Redesigning a nanobody against a Nocardioidaceae protein

The target is a putative restriction endonuclease domain-containing protein from Nocardioidaceae.

Target sequence: MSLAEFETLPDTLHAEWVNGEVIVSPPGEIPHQATGSRILVLLANTFPDLTVIAEGGIRTGMSRRIPDVLVLRAEEKGQWAEQPPLIVVEVLSPSTRSEDLFRKPEEYRVAGVEQYWIVDRELRSLTVLSNAETGWDVTLELHDSDPVGSVLVEGYGSVRIDLHKIL

Starting nanobody, numbered sequentially along its chain: EVQLQASGGGLVQAGGSLRLSCAASRSTLSFLISGWYRQAPGKQRELVASILGKINKYYPDSVKGRFAISRDNAENTVYLQMNSLKPEDTAVYYCNTWTGRARGFWGQGTQVTVSS

Folding the sequences together gives this model.
Amino acid sequence: MSLAEFETLPDTLHAEWVNGEVIVSPPGEIPHQATGSRILVLLANTFPDLTVIAEGGIRTGMSRRIPDVLVLRAEEKGQWAEQPPLIVVEVLSPSTRSEDLFRKPEEYRVAGVEQYWIVDRELRSLTVLSNAETGWDVTLELHDSDPVGSVLVEGYGSVRIDLHKIL
Amino acid sequence: EVQLQASGGGLVQAGGSLRLSCAASRSTLSFLISGWYRQAPGKQRELVASILGKINKYYPDSVKGRFAISRDNAENTVYLQMNSLKPEDTAVYYCNTWTGRARGFWGQGTQVTVSS
């Protein structure tokens, strides 16, 4: 399917376009959605001057992605963010795990995403990748045995994360 | 442009074990994300193990408890230990990795055949 054809699809369809391939996802299970919502609330409360949204679209070169949570610098219009996000959050599911781990990191890095948050409900972990000149750096790893930490959003301050409050 | 080579496959009877290895050529960068996939004839490639960062190891239910992924960053090598093998584990096994800057490319894979 061409990109132009993809962009005519109903905006109520949760679909991504990846270099001509359309990926349609069913709604996430309730616990998955709840984790996403808790992260959204955390980020929106911490950064009231930023735009924090669920299921917003992002353009990433040859892809159109709909991450679970986006943090944006400026008010964007329309369906797709046009400026690089500060944060992209993906909450892993069995159907998206391979994409989130092995395809999306490079797409988001090249698109200029500053931080990529990977949340794994099954392993009960959160990993923050930060975009640096040398590529992605791991700047936070949280688990049940070490569940609290902070990450700096350059120019906007730190967010304190308690993994047990978001899983 | 990291080239990946998977090896260690072979023919084994059900209940047996194999250890696969995946080495990266021409790279001194530590692996950030590594994974093992398999593809049986006529089926889609499926993820059977992944490791993110230092300690996040994932397995789907079909192999959990039987397969173990590990990584030796000093040797730029990722391993898959496969125990209690079943005929349904018969497939070509591939590795994939990501160093945070350079994608590893899937090699030709290594055949694992489990006879009943």
């Amino acid at each position: 399917m061409s990109l132009a054809e993809f962009e005519t699809l109903p905006d109520t369809l949760h679909a991504e376009w990846v270099n001509g391939e359309v990926i349609v996802s069913p709604p996430g299970e309730i616990p998955h959605q709840a984790t996403g919502s808790r992260i959204l609330v955390l980020l929106a409360n911490t950064f009231p001057d930023l735009t924090v949204i669920a299921e917003g679209g992002i353009r990433t070169g040859m892809s159109r992605r709909i991450p679970d949570v986006l943090v944006l610098r400026a008010e964007e219009k329309g369906q797709w963010a046009e400026q690089p996000p500060l944060i992209v959050v993906e909450v892993l599911s069995p159907s998206t795990r391979s994409e989130d781990l092995f395809r999306k990191p490079e797409e988001y890095r090249v698109a200029g995403v500053e931080q990529y948050w990977i949340v794994d409900r099954e392993l009960r972990s959160l990993t923050v990748l930060s975009n640096a000149e040398t590529g992605w750096d791991v700047t936070l790893e949280l688990h049940d045995s070490d569940p609290v930490g902070s990450v700096l959003v350059e120019g906007y301050g730190s967010v304190r994360i308690d993994l047990h409050k978001i899983l | 442009e990291v080239q990946l080579q998977a090896s260690g496959g072979g023919l084994v009877q059900a209940g047996g074990s194999l250890r696969l290895s995946c080495a990266a050529s021409r790279s001194t960068l530590s692996f950030l994300i590594s994974g093992w996939y398999r593809q049986a004839p006529g089926k889609q490639r499926e993820l059977v193990a992944s490791i993110l960062g230092k300690i996040n190891k994932y397995y789907p239910d079909s192999v959990k408890g039987r397969f173990a992924i590990s990584r030796d960053n000093a040797e730029n090598t990722v391993y898959l230990q496969m125990n209690s093998l079943k005929p349904e584990d018969t497939a070509v096994y591939y590795c994939n990795t990501w160093t945070g800057r350079a994608r590893g490319f899937w090699g030709q894979g290594t055949q694992v055949t489990v006879s009943s």

All structures here are computed, so every effect on binding is a prediction rather than a measurement.

What does Y58I do to the binder's CDR2, where Tyr58 rests against the target's Arg97 and Glu122? The variant comes out far behind the starting design in the prediction. It cannot be placed reliably on the target, which suggests that a short, branched side chain is no substitute for the broad tyrosine ring.

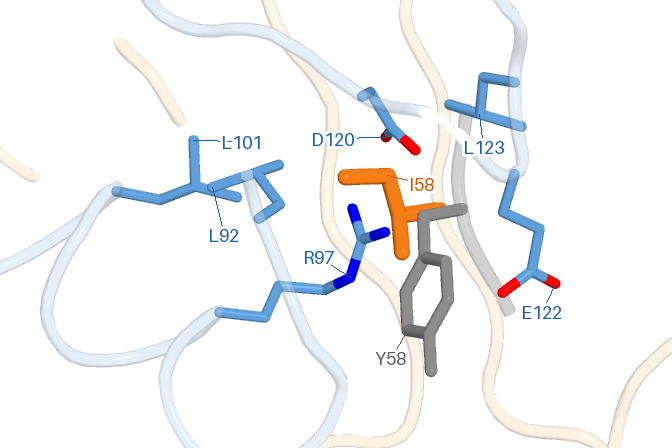
Y58I overlaid on the earlier design's pose, with the old side chain gray, the new one orange and target residues, including Arg97 and Glu122, blue. Throughout, dashed lines are the polar contacts of just the one model drawn; some don't hold up in repeat predictions, and the text doesn't count them.

How do K54T and R101F fare together? The binder's Lys54 hydrogen-bonds through its backbone to target Glu141, while its Arg101 bonds to the backbone of target Glu133 and touches Thr134. The modelled interaction gets stronger, and this becomes the running best. Thr54 keeps the backbone bond and adds a side-chain bond to Glu141, Phe101 lies against the target's Thr134 and Gly135, and binder Asn56 gains a bond to target Asp120. A hydroxyl suits a carboxylate, and a flat ring suits the exposed backbone at a glycine, so either substitution could be responsible.

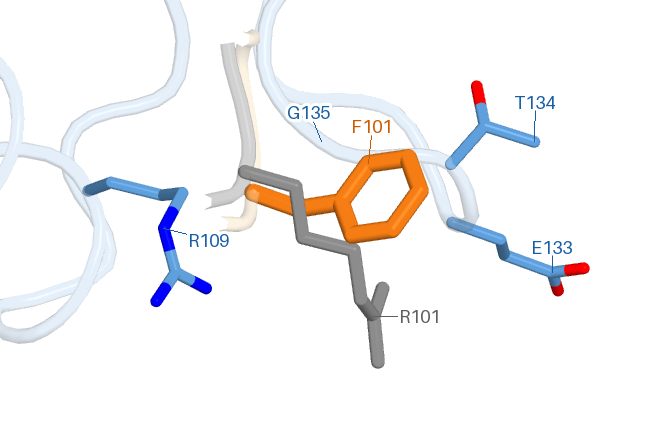
R101F beside target Arg109, Glu133, Thr134 and Gly135.

What about T28D in CDR1, where Thr28 has no lasting contact with the target? It is predicted to destabilize the complex and is dropped. Asp28 makes no lasting contact either, and the bond from binder Asn56 to target Asp120 disappears. The local contacts do not explain why.

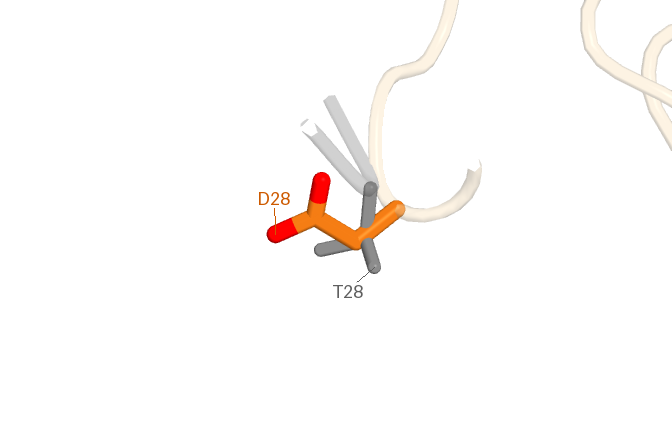
T28D, with no target residue near enough to draw.

What happens when L52I, T54R, Y58I and R103F arrive in one round? The binder's Leu52 sits against target Ile118 and Thr127, its Thr54 bonds to Glu141, its Tyr58 leans on Arg97, and its Arg103 grazes Glu106. The prediction puts the variant far behind the running best, with no dependable binding geometry. Y58I was costly alone and may be enough to account for this, leaving the other three unjudged.

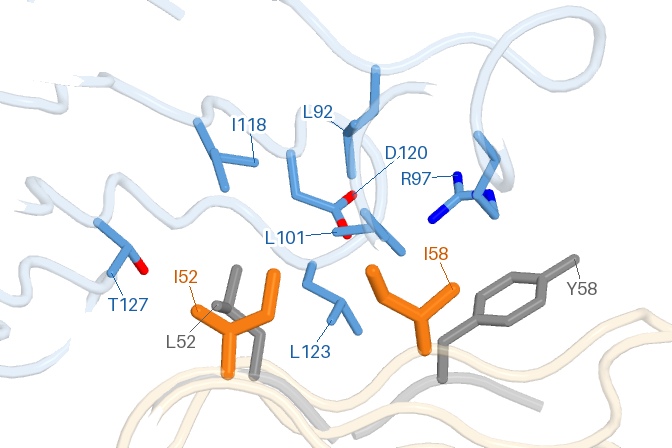
L52I and Y58I near target Arg97, Ile118 and Thr127.

How does the complex respond to S50A, which removes the hydroxyl from a binder serine touching target Phe102? The modelled interaction gets much weaker, so serine stays. No convincing complex emerges, and the old contact does little to explain so large an effect from so small a change.

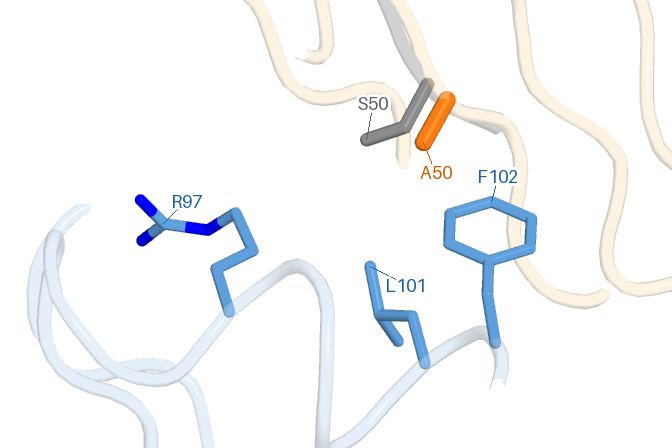
S50A near target Arg97, Leu101 and Phe102.

What comes of pairing N56S with F101R? In the running best, Asn56 bonds to the target's Asp120 and Ser125, and Phe101 covers its Thr134 and Gly135. The pair comes out behind in the prediction and is set aside. Ser56 bonds only to Ser125, and Arg101 touches only Thr134. Serine may be too short to bridge both partners, and arginine may cover the loop less well, but this round cannot separate the effects.

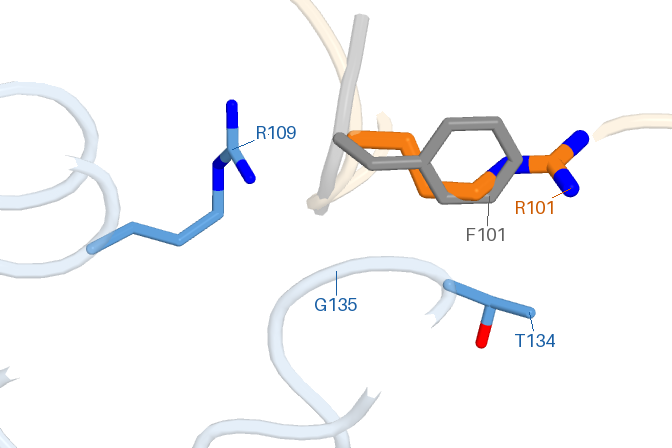
F101R beside target Arg109, Thr134 and Gly135.

Where do S34Y, T54H, I55Y and Y58I take the design? The binder's Ser34 brushes target Phe102, its Thr54 bonds to Glu141, its Ile55 lies against Glu141 and His143, and its Tyr58 meets Arg97. The set is predicted to destabilize the complex greatly, leaving no reliable placement, and is discarded. The new rings might crowd the interface, although Y58I again offers a simpler explanation.

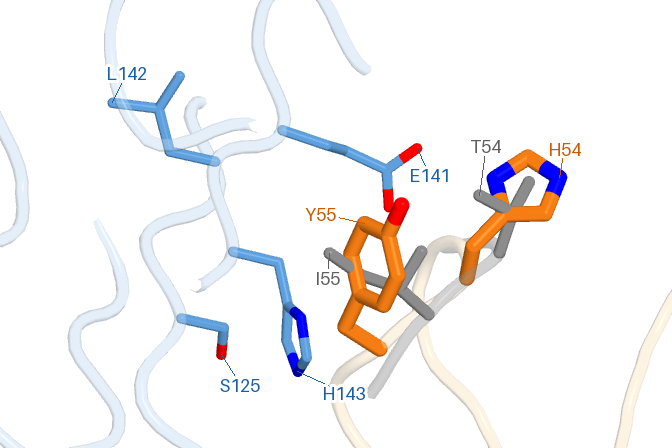
I55Y and T54H near target Ser125, Glu141 and His143.

And T54S, Y58T, G100S and F101Y? Besides the binder's Thr54 at target Glu141 and its Tyr58 at Arg97, these replace Gly100, which bonds backbone to backbone with target Trp136, and Phe101 on the adjoining target loop. The variant falls far behind in the prediction, and its position on the target is uncertain. Losing the Tyr58 ring is a plausible cause, though this round does not isolate it.

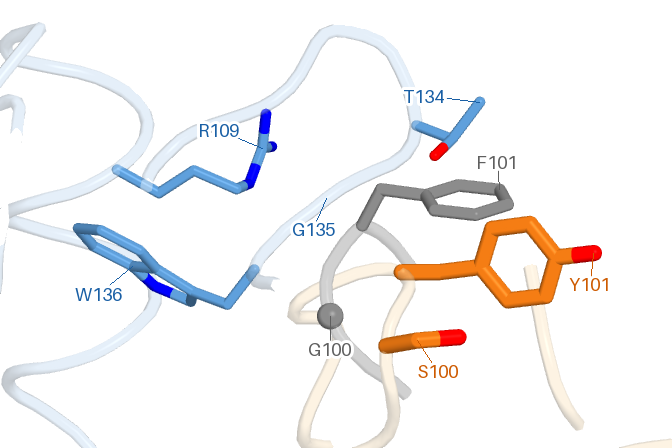
F101Y and G100S beside target Arg109, Thr134, Gly135 and Trp136.

What does G100T do alone, adding a side chain where the binder's backbone meets target Trp136? The modelled interaction weakens, and glycine is retained. Thr100 preserves that bond and adds one to the backbone of target Thr134, but its surroundings shift. Binder Trp98 trades target Trp136 for Phe102, and binder Phe101 reaches Arg109. Meanwhile the binder's Leu32 loses target Val138, its Asn56 loses Asp120, and its Asp61 approaches the similarly charged Glu122. Making room for threonine seems to cost more than the new contacts repay.

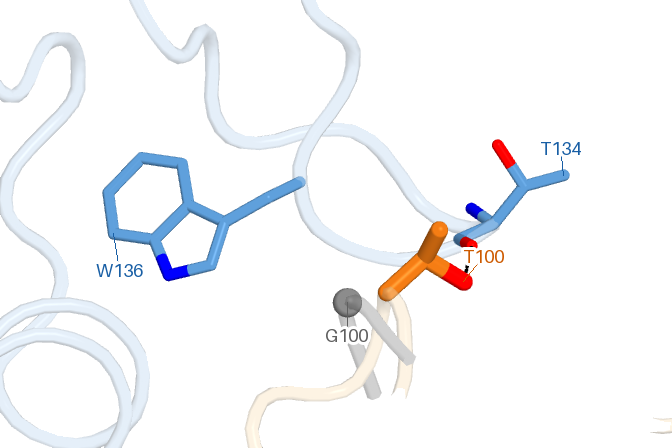
G100T next to target Thr134 and Trp136.

What is the combined effect of S30N, I55V, W98Y and A102Y? The binder's Ser30 and Ala102 have no regular partners, its Ile55 touches target Glu141 and His143, and its Trp98 spreads over Pro105, Glu106, Arg109 and Trp136. This design comes out ahead in the prediction and becomes the running best.

Tyr102 now nestles among the target's Leu101, Phe102, Pro105, Glu106 and Trp136 and hydrogen-bonds to the Leu101 backbone. It takes over much of the tryptophan's old patch, while Tyr98 settles against target Phe102. Val55 adds a backbone bond to target Glu141, and Asn30 just reaches target Asp137. Elsewhere, the binder's Asn56 gains target Arg97 and its Phe101 gains Arg109, while its Leu32 and Ser50 let go of Val138 and Phe102, respectively. Tyr102 is an appealing explanation, with a ring for a largely nonpolar patch and a hydroxyl to anchor it, but the gain belongs to the set.

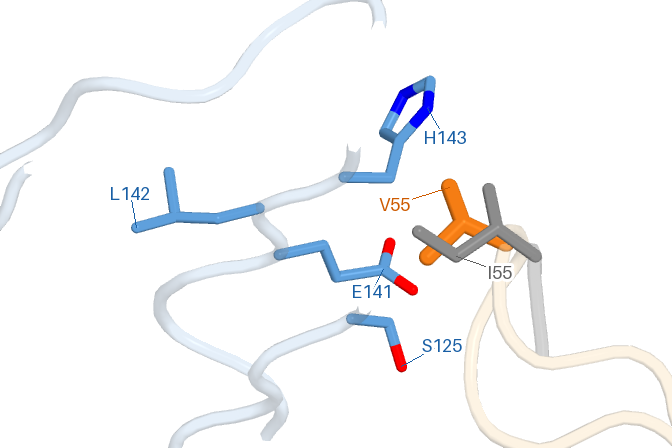
I55V near target Ser125, Glu141 and His143.

How does L32I fare, reshaping a binder leucine that touches target Leu129? It is predicted to stabilize the complex and joins the running best. Ile32 keeps Leu129 and also reaches target Trp136. The two side chains are equal in size, so the benefit probably comes from isoleucine's branching fitting this hydrophobic surface better.

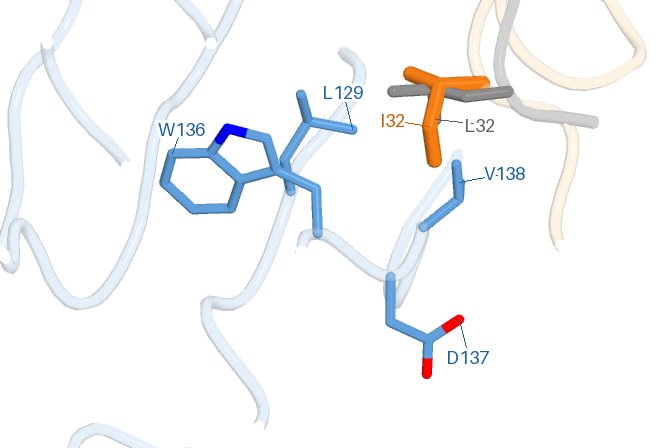
L32I beside target Leu129, Trp136 and Val138.

What follows from N56E, at a binder asparagine now bonded to target Arg97, Asp120 and Ser125? The modelled interaction becomes much weaker, so Asn56 stays. Glu56 loses those bonds and lies against target Asp120 and Leu123. The binder's Asn30 also loses bonds it has by now formed with target Trp136 and Asp137, and its Val55 loses the bond to Glu141. New contacts from binder Ile32 and Tyr37 do not compensate. The likely trouble is that a neutral amide can both donate and accept hydrogen bonds, whereas a carboxylate only accepts them and repels Asp120.

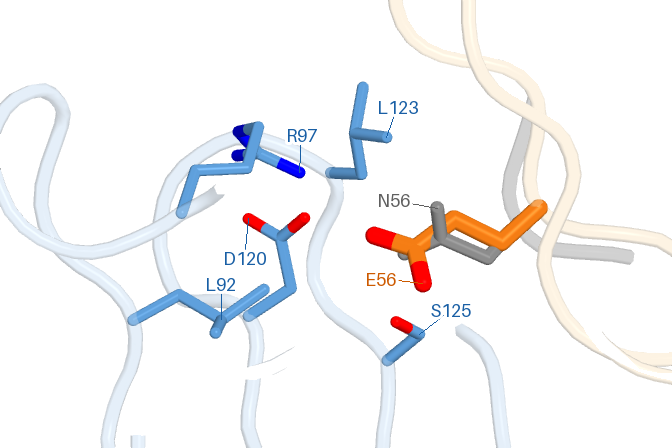
N56E among target Arg97, Asp120, Leu123 and Ser125.

What does G100S do on its own, at the binder glycine paired with the backbone of target Trp136? The prediction is essentially level, and the running best keeps glycine. Ser100 holds the backbone pairing, adds its own bond to that backbone and touches target Gly135, but binder Asn30 loses its bond to Trp136. Gains and losses may cancel. As with threonine, an added hydrogen bond here brings no net benefit.

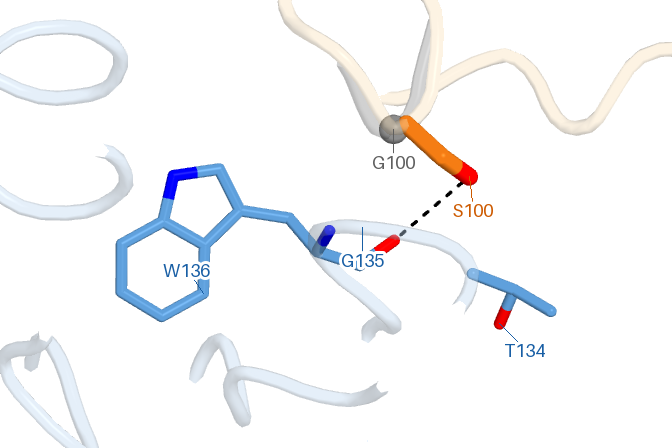
G100S next to target Thr134, Gly135 and Trp136.

How about N30Y, L52N, T54K and G100E together? The binder's Asn30 bonds to target Trp136 and Asp137, its Leu52 contacts Ile118 and Thr127, its Thr54 holds Glu141, and its Gly100 pairs with Trp136. The variant lands far behind in the prediction, with no trustworthy bound arrangement. Putting a polar amide against Ile118 while removing hydrogen-bonding side chains could explain it, though no single substitution can be blamed.

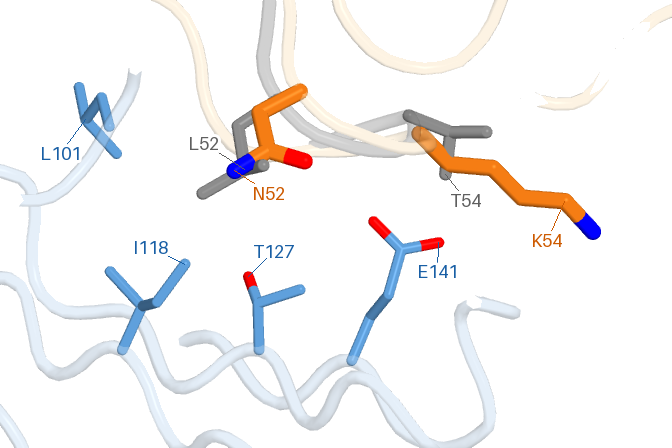
L52N and T54K overlaid on the earlier design's pose, near target Ile118, Thr127 and Glu141.

What happens with G53L, where the binder's glycine only skims target Glu141? It is predicted to destabilize the complex severely and is not kept. Leu53 contacts target Thr127, Val138 and Glu141, and binder Ile32, Tyr37 and Ser50 gain contacts too. Yet the binder's Asn30 loses its bonds to Trp136 and Asp137, and its Val55 loses the backbone bond to Glu141. The added bulk probably nudges the loops out of alignment.

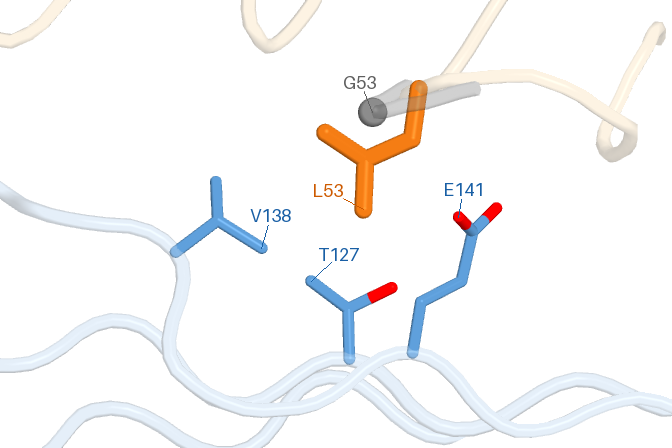
G53L beside target Thr127, Val138 and Glu141.

What do I32V, K57W, Y58D and Y102R add up to? The binder's Ile32 touches target Leu129 and Trp136, its Lys57 grazes Leu123, its Tyr58 rests on Arg97, and its Tyr102 fills the patch around Leu101 and Pro105. The modelled interaction gets far weaker, and the running best stands. There is no reliable complex to inspect, but exchanging two contacting rings for charged side chains is a likely contributor.

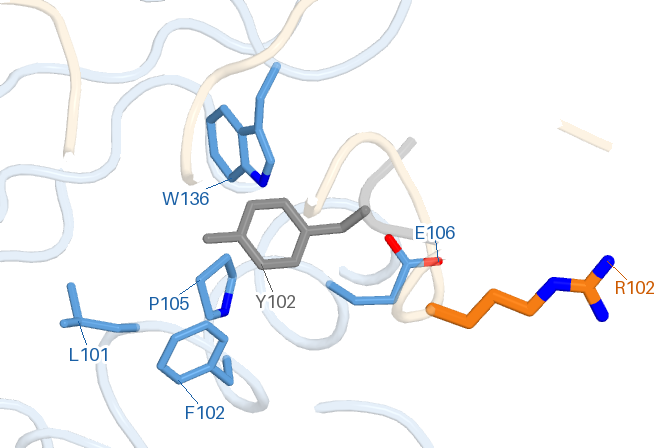
Y102R overlaid on the earlier design's pose, among target Leu101, Phe102, Pro105, Glu106 and Trp136.

What about T99D in CDR3, where Thr99 has no lasting contact with the target? It comes out ahead in the prediction and is carried forward. Asp99 has no consistent target partner either, so the contacts do not explain the gain. An effect on loop shape or overall charge is possible.

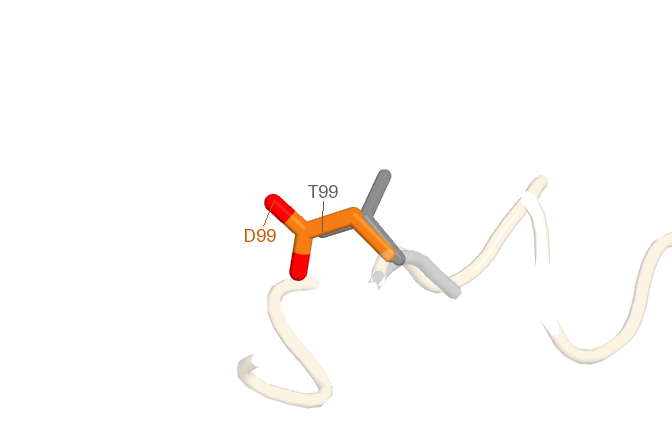
T99D, with no target residue near enough to draw.

How do L52W and V55L fare as a pair? The binder's Leu52 sits on target Ile118 and Thr127, while its Val55 bonds to Glu141 and touches His143. The prediction places them far behind the running best. Leu55 keeps the valine's contacts, and Trp52 extends to target Leu101 and Leu129. Binder Tyr58 gains target Leu101 and Asp120, but binder Asn56 trades its bonds to Arg97 and Asp120 for Thr127, and binder Tyr102 loses its packing against Leu101. The large indole may be displacing well-seated neighbours, although it is not tested alone.

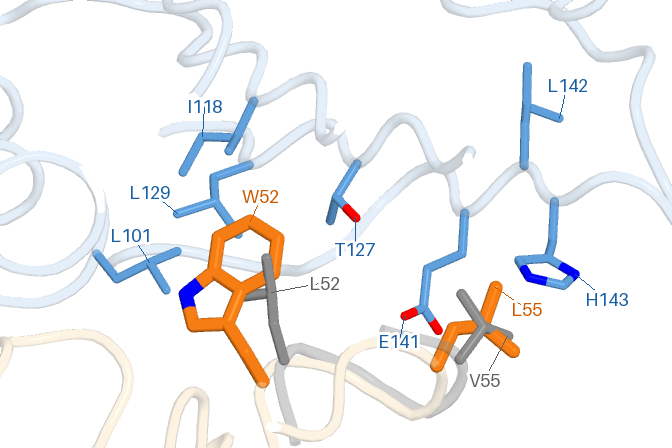
L52W and V55L near target Leu101, Ile118, Thr127, Leu129, Glu141 and His143.

The best design overall carries S30N, L32I, K54T, I55V, W98Y, T99D, R101F and A102Y. It comes out far ahead of the start in the prediction, with a confidently modelled interface.

Final sequence: EVQLQASGGGLVQAGGSLRLSCAASRSTLNFIISGWYRQAPGKQRELVASILGTVNKYYPDSVKGRFAISRDNAENTVYLQMNSLKPEDTAVYYCNTYDGFYRGFWGQGTQVTVSS

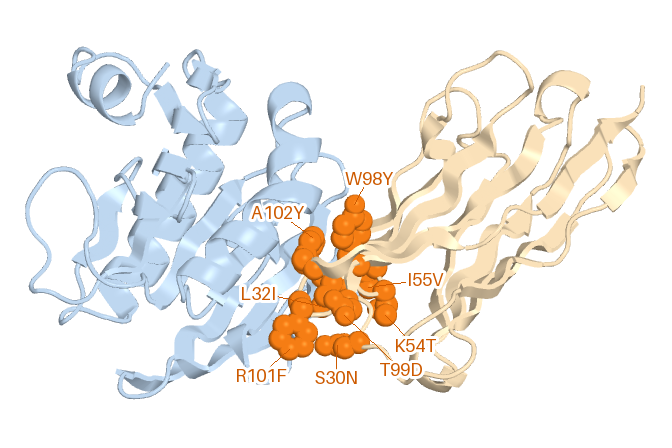
The whole final complex, with the target pale blue, the binder pale orange and side chains that differ from the start as orange spheres.

Against this target, the predictions favor an aromatic CDR3. The binder's Tyr102 occupies the patch between the target's helical residues Leu101 to Glu106 and Trp136, its Tyr98 meets target Phe102, and its Phe101 covers Arg109, Thr134 and Gly135. Binder position 100 suits glycine or serine for backbone pairing with Trp136, and Asp99 is favored for unclear reasons. In CDR1, branched hydrophobic side chains fit, with Ile32 on target Leu129 and Trp136 and Ile33 on target Leu101 and Phe102, while Asn30 supplies hydrogen bonds alongside.

In CDR2, they favor a neutral amide at 56 among target Arg97, Asp120 and Ser125, a tyrosine at 58 against Arg97, a medium-sized hydrophobic residue at 52 on Ile118, and compact Thr54 and Val55 along Glu141. They disfavor replacing the binder's Tyr58, trimming Ser50 to alanine, placing an acid at 28 or 56, putting threonine at 100, and adding bulk at 53 or, probably, 52. Extra contacts tend not to improve predicted binding when they come at the expense of existing hydrogen bonds.